# Side-chain substitutions in a minibinder against a Panagrolaimus BTB domain-containing protein

The target is a BTB domain-containing protein from Panagrolaimus, possibly a single domain of it.

Target sequence: MDESPVFSGMFESGMKETIENKMIIPDFSFKIVDAVMKLFYNCVVAQTFNLEDLLLLYQFADKYQMTRIMDLLENYFIKKISPSNIVQLEKFSTDFYAKKLHQSCIDFLIKCSEQHTPILGAESLDKDLVFEMFMSTLRSNGNPHA

Starting minibinder sequence: MIEKEIKKNFKEIEKFFEEHENEDDEDIKRLRKAFEEFLKNASNLSKAQLAYALELMLALIKIVEKERREQ

Folding the sequences together gives this model.
Amino acid sequence: MDESPVFSGMFESGMKETIENKMIIPDFSFKIVDAVMKLFYNCVVAQTFNLEDLLLLYQFADKYQMTRIMDLLENYFIKKISPSNIVQLEKFSTDFYAKKLHQSCIDFLIKCSEQHTPILGAESLDKDLVFEMFMSTLRSNGNPHA
Amino acid sequence: MIEKEIKKNFKEIEKFFEEHENEDDEDIKRLRKAFEEFLKNASNLSKAQLAYALELMLALIKIVEKERREQ
């Protein structure tokens, strides 16, 4: 080929070809791409998808540099933070460098400490973070009459 | 009842420190210092704060025990 690999028209073709090569095995890649396009185009609420599938979709979007879809999914994950999934989402945010999600997870953990809301799986969090949460509870100036 | 939970968790934490009374492990020393700080502040904490802090201390103990098993 006489053109350089950075030729912009060839880049788009290379992206399509990469997706098609991943379809040698079942239609998983097309299901992921179809879900991505529906989220992107129709602003479909992803409430019918389980969290595990949406986390996989984020990983796919990250691999192929689909930053707009990553932002939509990250905003969705932020809205779904709960005491039962906070540990899973905090770990995911660290592993995949989802910076907004990570900060939102930290903010949620701080709020849980202030409200004394039990969370599921605190023993799976980073040790230093749990020490900080513990010490923060001691400093939050609870009413002594309670 | 929250009072029964507090007493139960406090006794479990005391048992852990009794079992590790003379250990020179850095994580055990760190846990002990944190628990001592809790004891200094306990009279100023609400029942909800006491229960929450004790649950976090138990989570820390579990983390340390898991790390020690994996060494």

Every statement about binding rests on a prediction, with structures and outcomes alike computed rather than measured.

## N41K

The N41K candidate brings neither gain nor loss in predicted binding. In the binder's second helix, N41 only grazes target L138. Lysine, with its longer aliphatic stem, packs against that leucine, and binder L60 gains a contact with target K127. The added contacts bring no evident advantage, and the starting design remains the current lead.

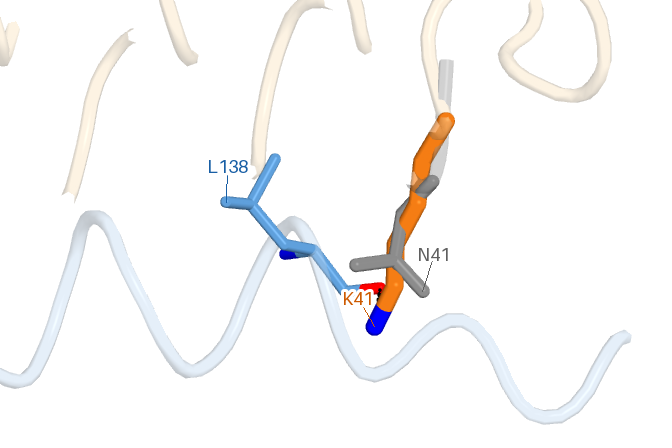
N41K beside target L138, with the old side chain in gray, the new one in orange and the target residue in blue. Only one of the repeated predictions is pictured each time, with dashes for its possible hydrogen bonds; some don't hold up in repeat predictions, and the text doesn't count them.

## L60V

Relative to the current lead, L60V is predicted to disfavor complex formation. Binder L60, in the third helix, rests against target V130 and F131. Valine keeps these partners, but elsewhere binder E37 loses target M135 and binder K62 loses target E123. One inference is that the shorter side chain fills this hydrophobic site less well and alters how the helices sit. Leucine is retained.

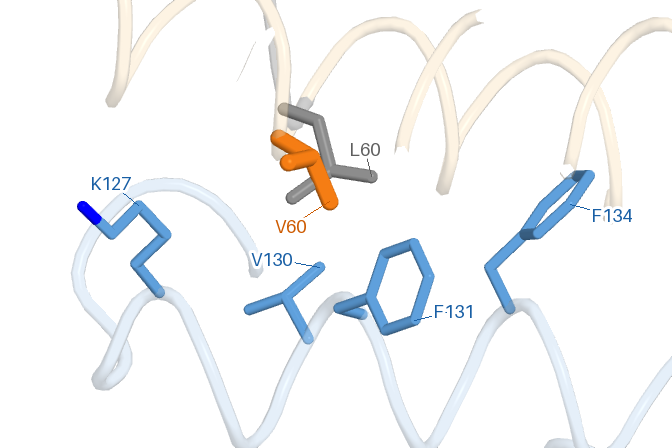
L60V with target K127, V130, F131 and F134.

## E37V

Under E37V, the modelled interface becomes neither stronger nor weaker. Glutamate and valine at this second-helix position both lie against target M135 and L138, which suggests that the contact needs aliphatic carbon more than a charge. Binder Q49 and Y52 gain hydrogen bonds to the backbone of target T137 and T117, respectively, without apparent benefit. The mutation is not carried forward.

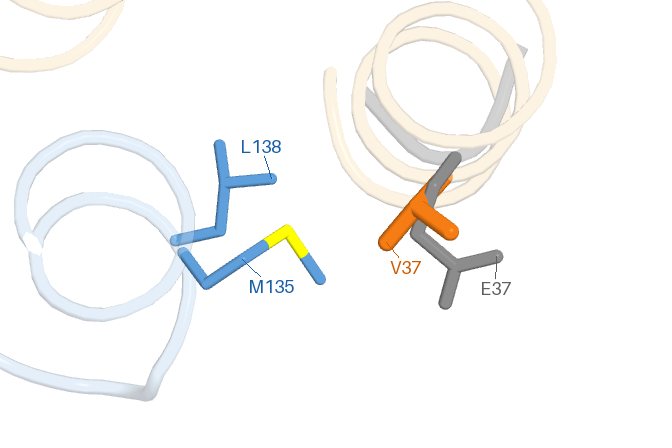
E37V alongside target M135 and L138.

## N41V

Given N41V, the candidate is expected to roughly equal the current lead in binding the target. Valine turns the glancing approach of binder N41 to target L138 into a packing contact, as lysine does. Since neither a long charged residue nor a compact nonpolar one helps, further packing on this leucine appears to be worth little. Asparagine stays.

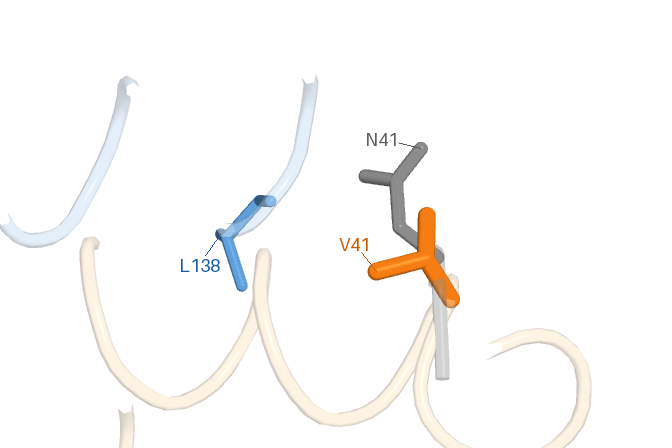
N41V next to target L138.

## K47R

For K47R, the computed verdict is neutral. Binder position 47 lies near the start of the third helix, where neither lysine nor arginine holds a persistent contact with the target. The exchange also preserves the positive charge, so the target meets much the same surface. The current lead is unchanged.

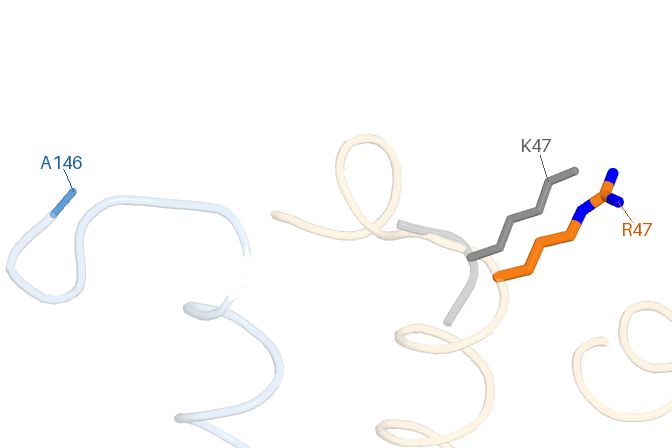
K47R with target A146.

## N44S

On balance, the N44S candidate looks no different in predicted binding. Binder N44, at the end of the second helix, brushes target G142 and P144, whereas the smaller serine makes no lasting contact. That marginal approach to the end of the target chain seems dispensable, but removing it offers nothing, and the mutation is set aside.

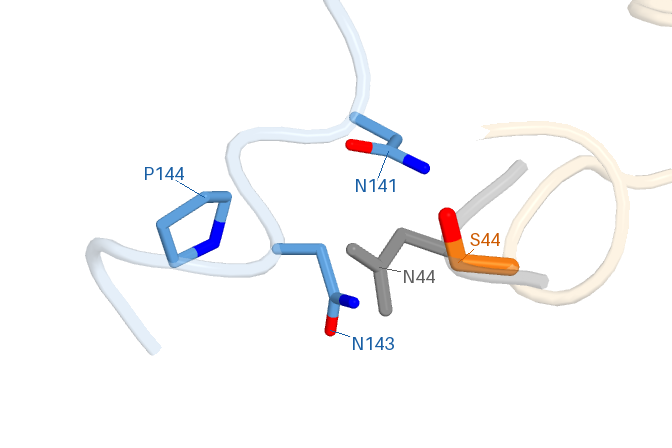
N44S near target N141, N143 and P144.

## F38M

The F38M candidate is predicted to bind about as well as the current lead. From the second helix, binder F38 packs against target F134 and L138, and the flexible, nonpolar methionine reaches the same residues. Elsewhere, binder Y52 gains a hydrogen bond to the backbone of target T117 and binder L60 meets target K127, while binder E37 loses target M135. An aromatic ring thus appears unnecessary here if hydrophobic bulk is preserved. Phenylalanine remains in place.

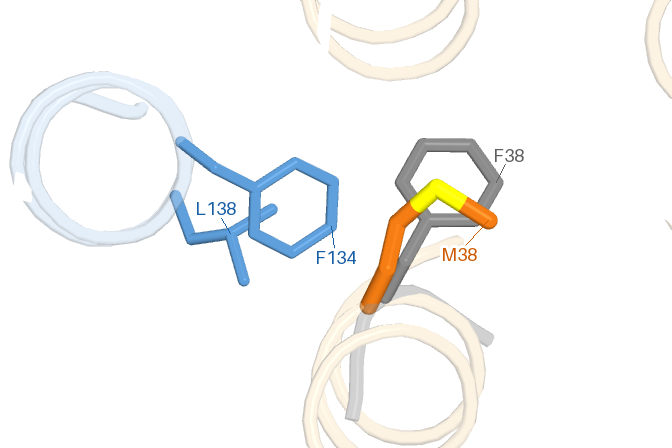
F38M against target F134 and L138.

## I63Y

Compared with the current lead, I63Y strongly disfavors complex formation in the prediction. Binder I63, in the third helix, packs against target E123 and K127. Tyrosine keeps the contact with K127 and forms hydrogen bonds to the backbone of target E123 and L125. Farther away, however, binder Y52 loses its packing against target H116 and T117, and binder E37 loses target M135.

The large ring plausibly cannot be accommodated without disturbing the rest of the interface. New hydrogen bonds need not offset such a cost, because polar groups must give up their bonds to water to form them. The mutation is dropped.

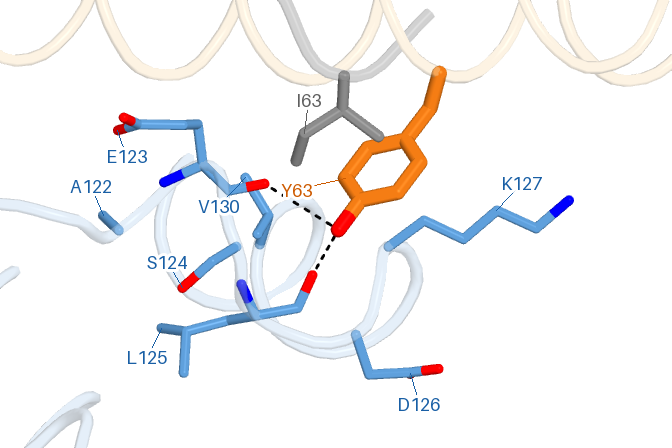
I63Y among target residues including E123, L125, K127 and V130.

## A59I

Under A59I, the interface is predicted to become stronger. Binder A59, in the third helix, offers only a methyl group to target A122 and E123, and isoleucine meets the same residues with a larger nonpolar surface. Binder Q49 and Y52 also gain hydrogen bonds to the backbone of target T137 and T117, respectively, while binder K62 loses target E123.

The same hydrogen bonds appear with E37V to no advantage, so better filling of the space around position 59 is the likelier explanation. A59I is carried forward, and this candidate becomes the current lead.

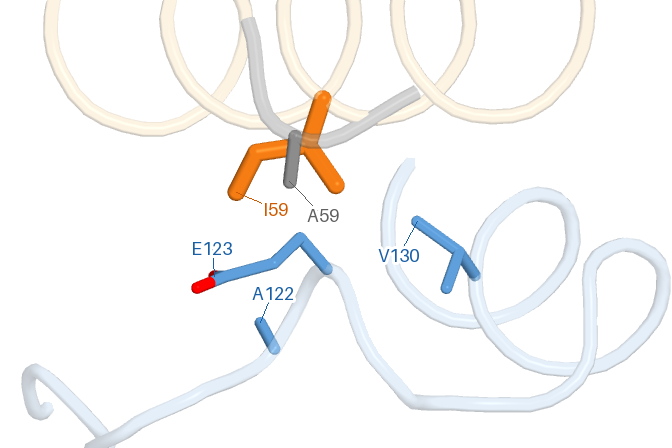
A59I with target A122, E123 and V130.

## K15A

With K15A added, the candidate is expected to match the current lead in binding. Binder position 15 belongs to the first helix and has no stable contact with the target as either lysine or alanine. Alanine suits a helix, and losing a charge this far from the interface has no evident consequence. The mutation is not adopted.

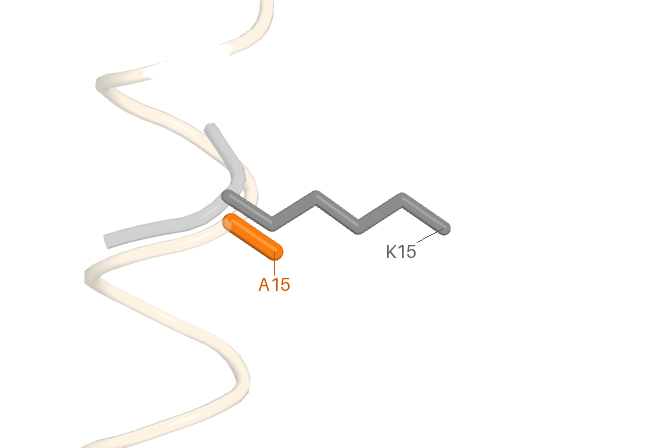
K15A, with no target residue close enough to be drawn.

## N41G

The predicted verdict on N41G is neutral. In the current lead, binder N41 has no regular contact with the target, and glycine makes none either. Glycine generally destabilizes helices, but no such penalty shows in this outcome. Together with the lysine and valine candidates, it marks position 41 as tolerant, and asparagine is again kept.

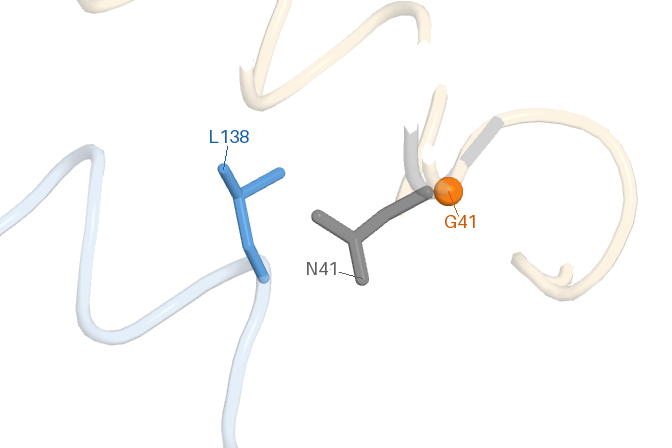
N41G in the vicinity of target L138.

## Y52I

On balance, the Y52I candidate looks like an improvement in predicted binding. In the third helix, binder Y52 packs against target S113, H116, T117 and T137 and forms a hydrogen bond to the backbone of T117. Isoleucine keeps S113 and T137, gives up the rest, and reaches target I110 and E114.

The surrounding contacts rearrange as well. Binder E5 now meets target H116, binder A48 meets target E114, and binder Q49 packs against target T137. Q49 also loses its contact with target H116 and a hydrogen bond to target S140, and binder I59 loses target E123. A reasonable inference is that the compact side chain lets the third helix settle more snugly against the target helix bearing I110. Y52I joins A59I in the current lead.

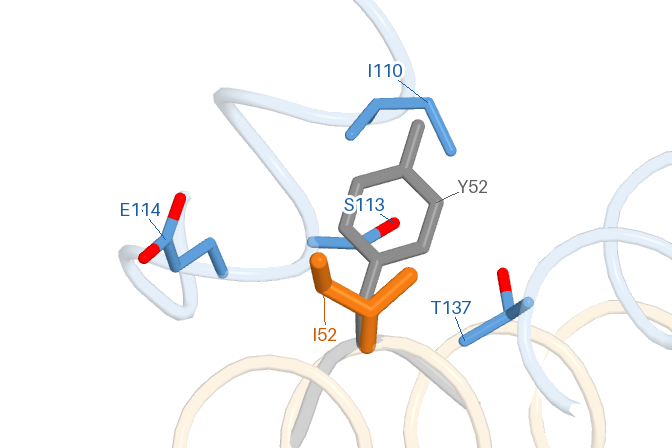
Y52I with target I110, S113, E114 and T137.

## I63Q

The I63Q candidate is predicted to bind the target less well and is dropped. In the current lead, binder I63 sits among target E123, L125, K127 and V130. Glutamine keeps no consistent contact, the binder shifts on the target, and binder L31 and E37 lose target F131 and M135, respectively. Although E123 and K127 end in charges, their aliphatic stems probably combine with L125 and V130 into a nonpolar recess that suits an amide poorly.

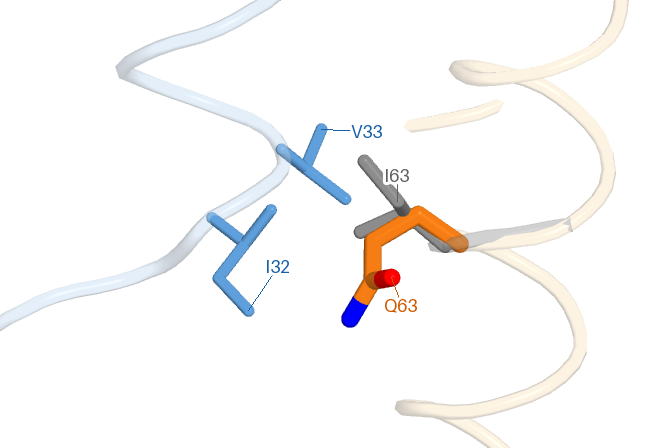
I63Q with target I32 and V33.

## N9R

Relative to the current lead, N9R is predicted to leave complex formation essentially unaffected. Binder N9, in the first helix, makes only a faint contact with target H116, and arginine does no more despite its greater reach. The position appears peripheral, and the mutation is not retained.

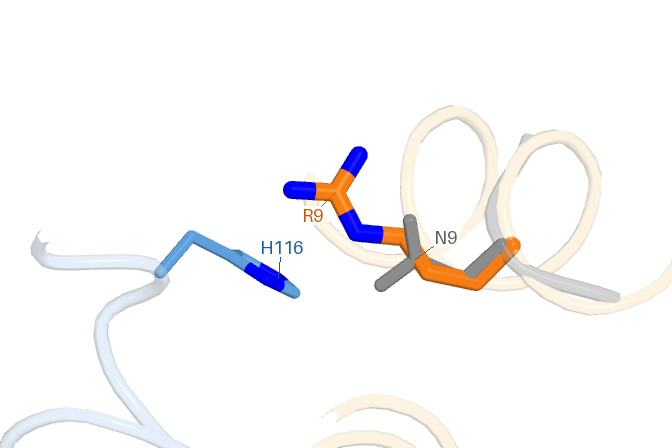
N9R near target H116.

## L60E

Under L60E, the interface is expected to become far weaker. Binder L60 normally covers target V130 and F131, but the glutamate candidate cannot be placed reliably on the target, so its contacts are unknown. The likely difficulty is the cost of burying a carboxylate against nonpolar side chains. Taken with L60V, this suggests that the site needs both the hydrophobicity and the reach of leucine, which is kept.

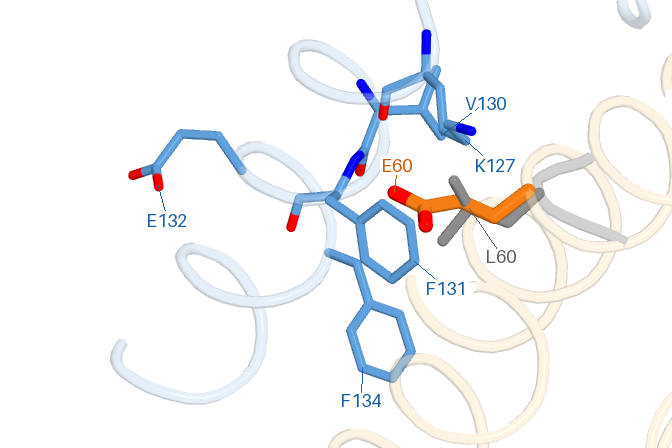
L60E with target K127, V130, F131, E132 and F134.

## I63H

Given I63H, the candidate is expected to fall far short of the current lead in binding. Whereas binder I63 engages target E123, L125, K127 and V130, histidine lies against target F28 and V33 in a different binding arrangement. These new contacts are best read as a sign that the original fit is lost. Like tyrosine, histidine brings a flat ring with polar character to a site that seems to prefer a compact aliphatic group. The mutation is discarded.

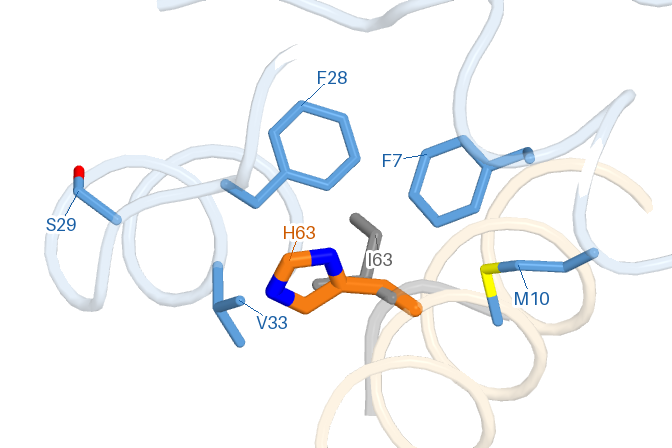
I63H with target F7, M10, F28, S29 and V33.

## Q49L

For Q49L, the computed verdict is a large loss. Binder Q49, early in the third helix, packs against target T137 and forms a hydrogen bond to its backbone. With leucine, the prediction yields no dependable arrangement of the complex. Leucine is similar in size but has no side-chain group for hydrogen bonding, so the amide may be what secures this end of the helix. Glutamine stays.

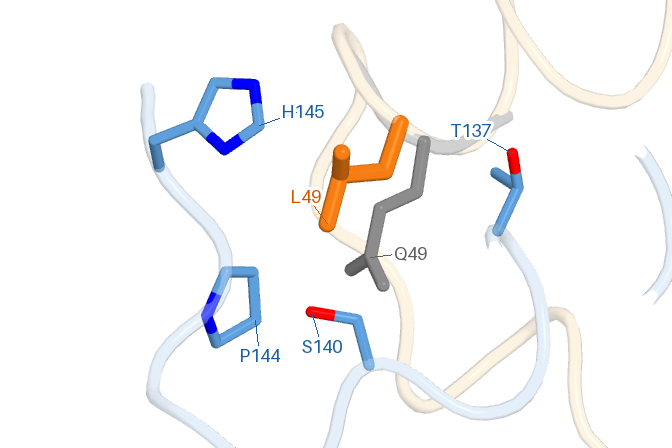
Q49L with target T137, S140, P144 and H145.

## I63L

The I63L candidate looks like a long step backward in predicted binding. The packing of binder I63 against target E123, L125, K127 and V130 disappears, and the binder docks differently, with leucine against target I32 and V33. Because leucine and isoleucine are nonpolar isomers, size and hydrophobicity alone cannot account for this. The site may depend on branching at the beta carbon, which tyrosine, glutamine, histidine and leucine all lack, although the contacts do not explain why the loss is so large. Isoleucine is retained.

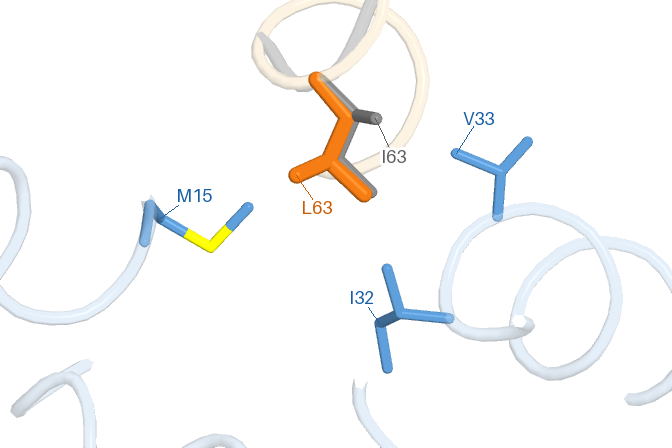
I63L with target M15, I32 and V33.

## E55L

The E55L candidate is predicted to bind far less well and is set aside. In the current lead, binder E55 extends from the third helix to pack against target S113 and H116, forming a hydrogen bond with the histidine. The leucine candidate has no trustworthy placement from which to read new contacts. As at binder position 49, a nonpolar side chain probably cannot replace a polar interaction that helps to align the helix.

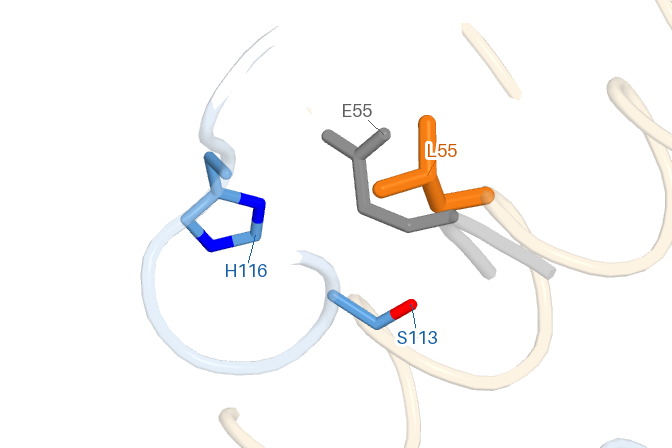
E55L beside target S113 and H116.

## The design carrying A59I and Y52I

The best design overall combines A59I and Y52I. It is predicted to bind far better than the starting design, and its interface is modelled with confidence.

Final sequence: MIEKEIKKNFKEIEKFFEEHENEDDEDIKRLRKAFEEFLKNASNLSKAQLAIALELMLILIKIVEKERREQ

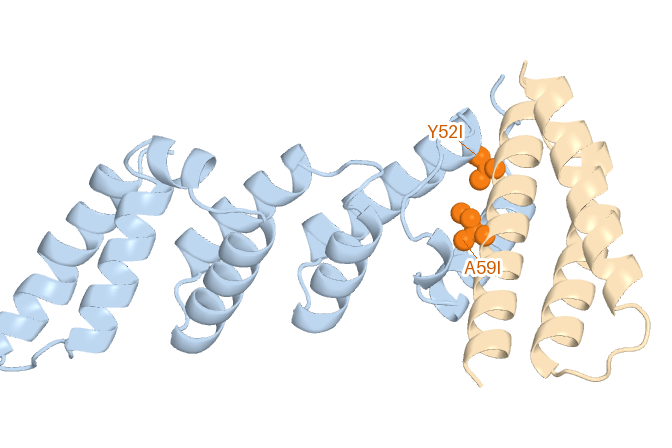
The whole final complex, with the target in pale blue, the binder in pale orange and the side chains introduced by Y52I and A59I as orange spheres.

## What the target asks of a binder

The predictions favor a binder whose second and third helices cover the target's hydrophobic surface at V130, F131, M133, F134 and L138. Binder L31, A34, F38, A53, L56, M57 and L60 supply much of this cover, though among them only positions 38 and 60 are tested. Position 38 accepts methionine, whereas position 60 favors leucine over a shorter or a charged residue. Along the third helix, isoleucine is preferred to tyrosine at 52, to alanine at 59, and to every alternative tried at 63.

Around this core, the predictions favor polar side chains able to form hydrogen bonds, with binder Q49 directed at the backbone of target T137 and binder E55 at target H116. The modelled salt bridges from binder D27 and E67 to target K127, and from binder R30 to target D128, complement the target's charges, although their contribution is untested.

The mutations tried at binder positions 9, 15, 37, 41, 44 and 47 make little difference to predicted binding. The changes to avoid are shortening L60 or making it acidic, replacing I63 even with its isomer, and exchanging the polar side chains at 49 and 55 for leucine.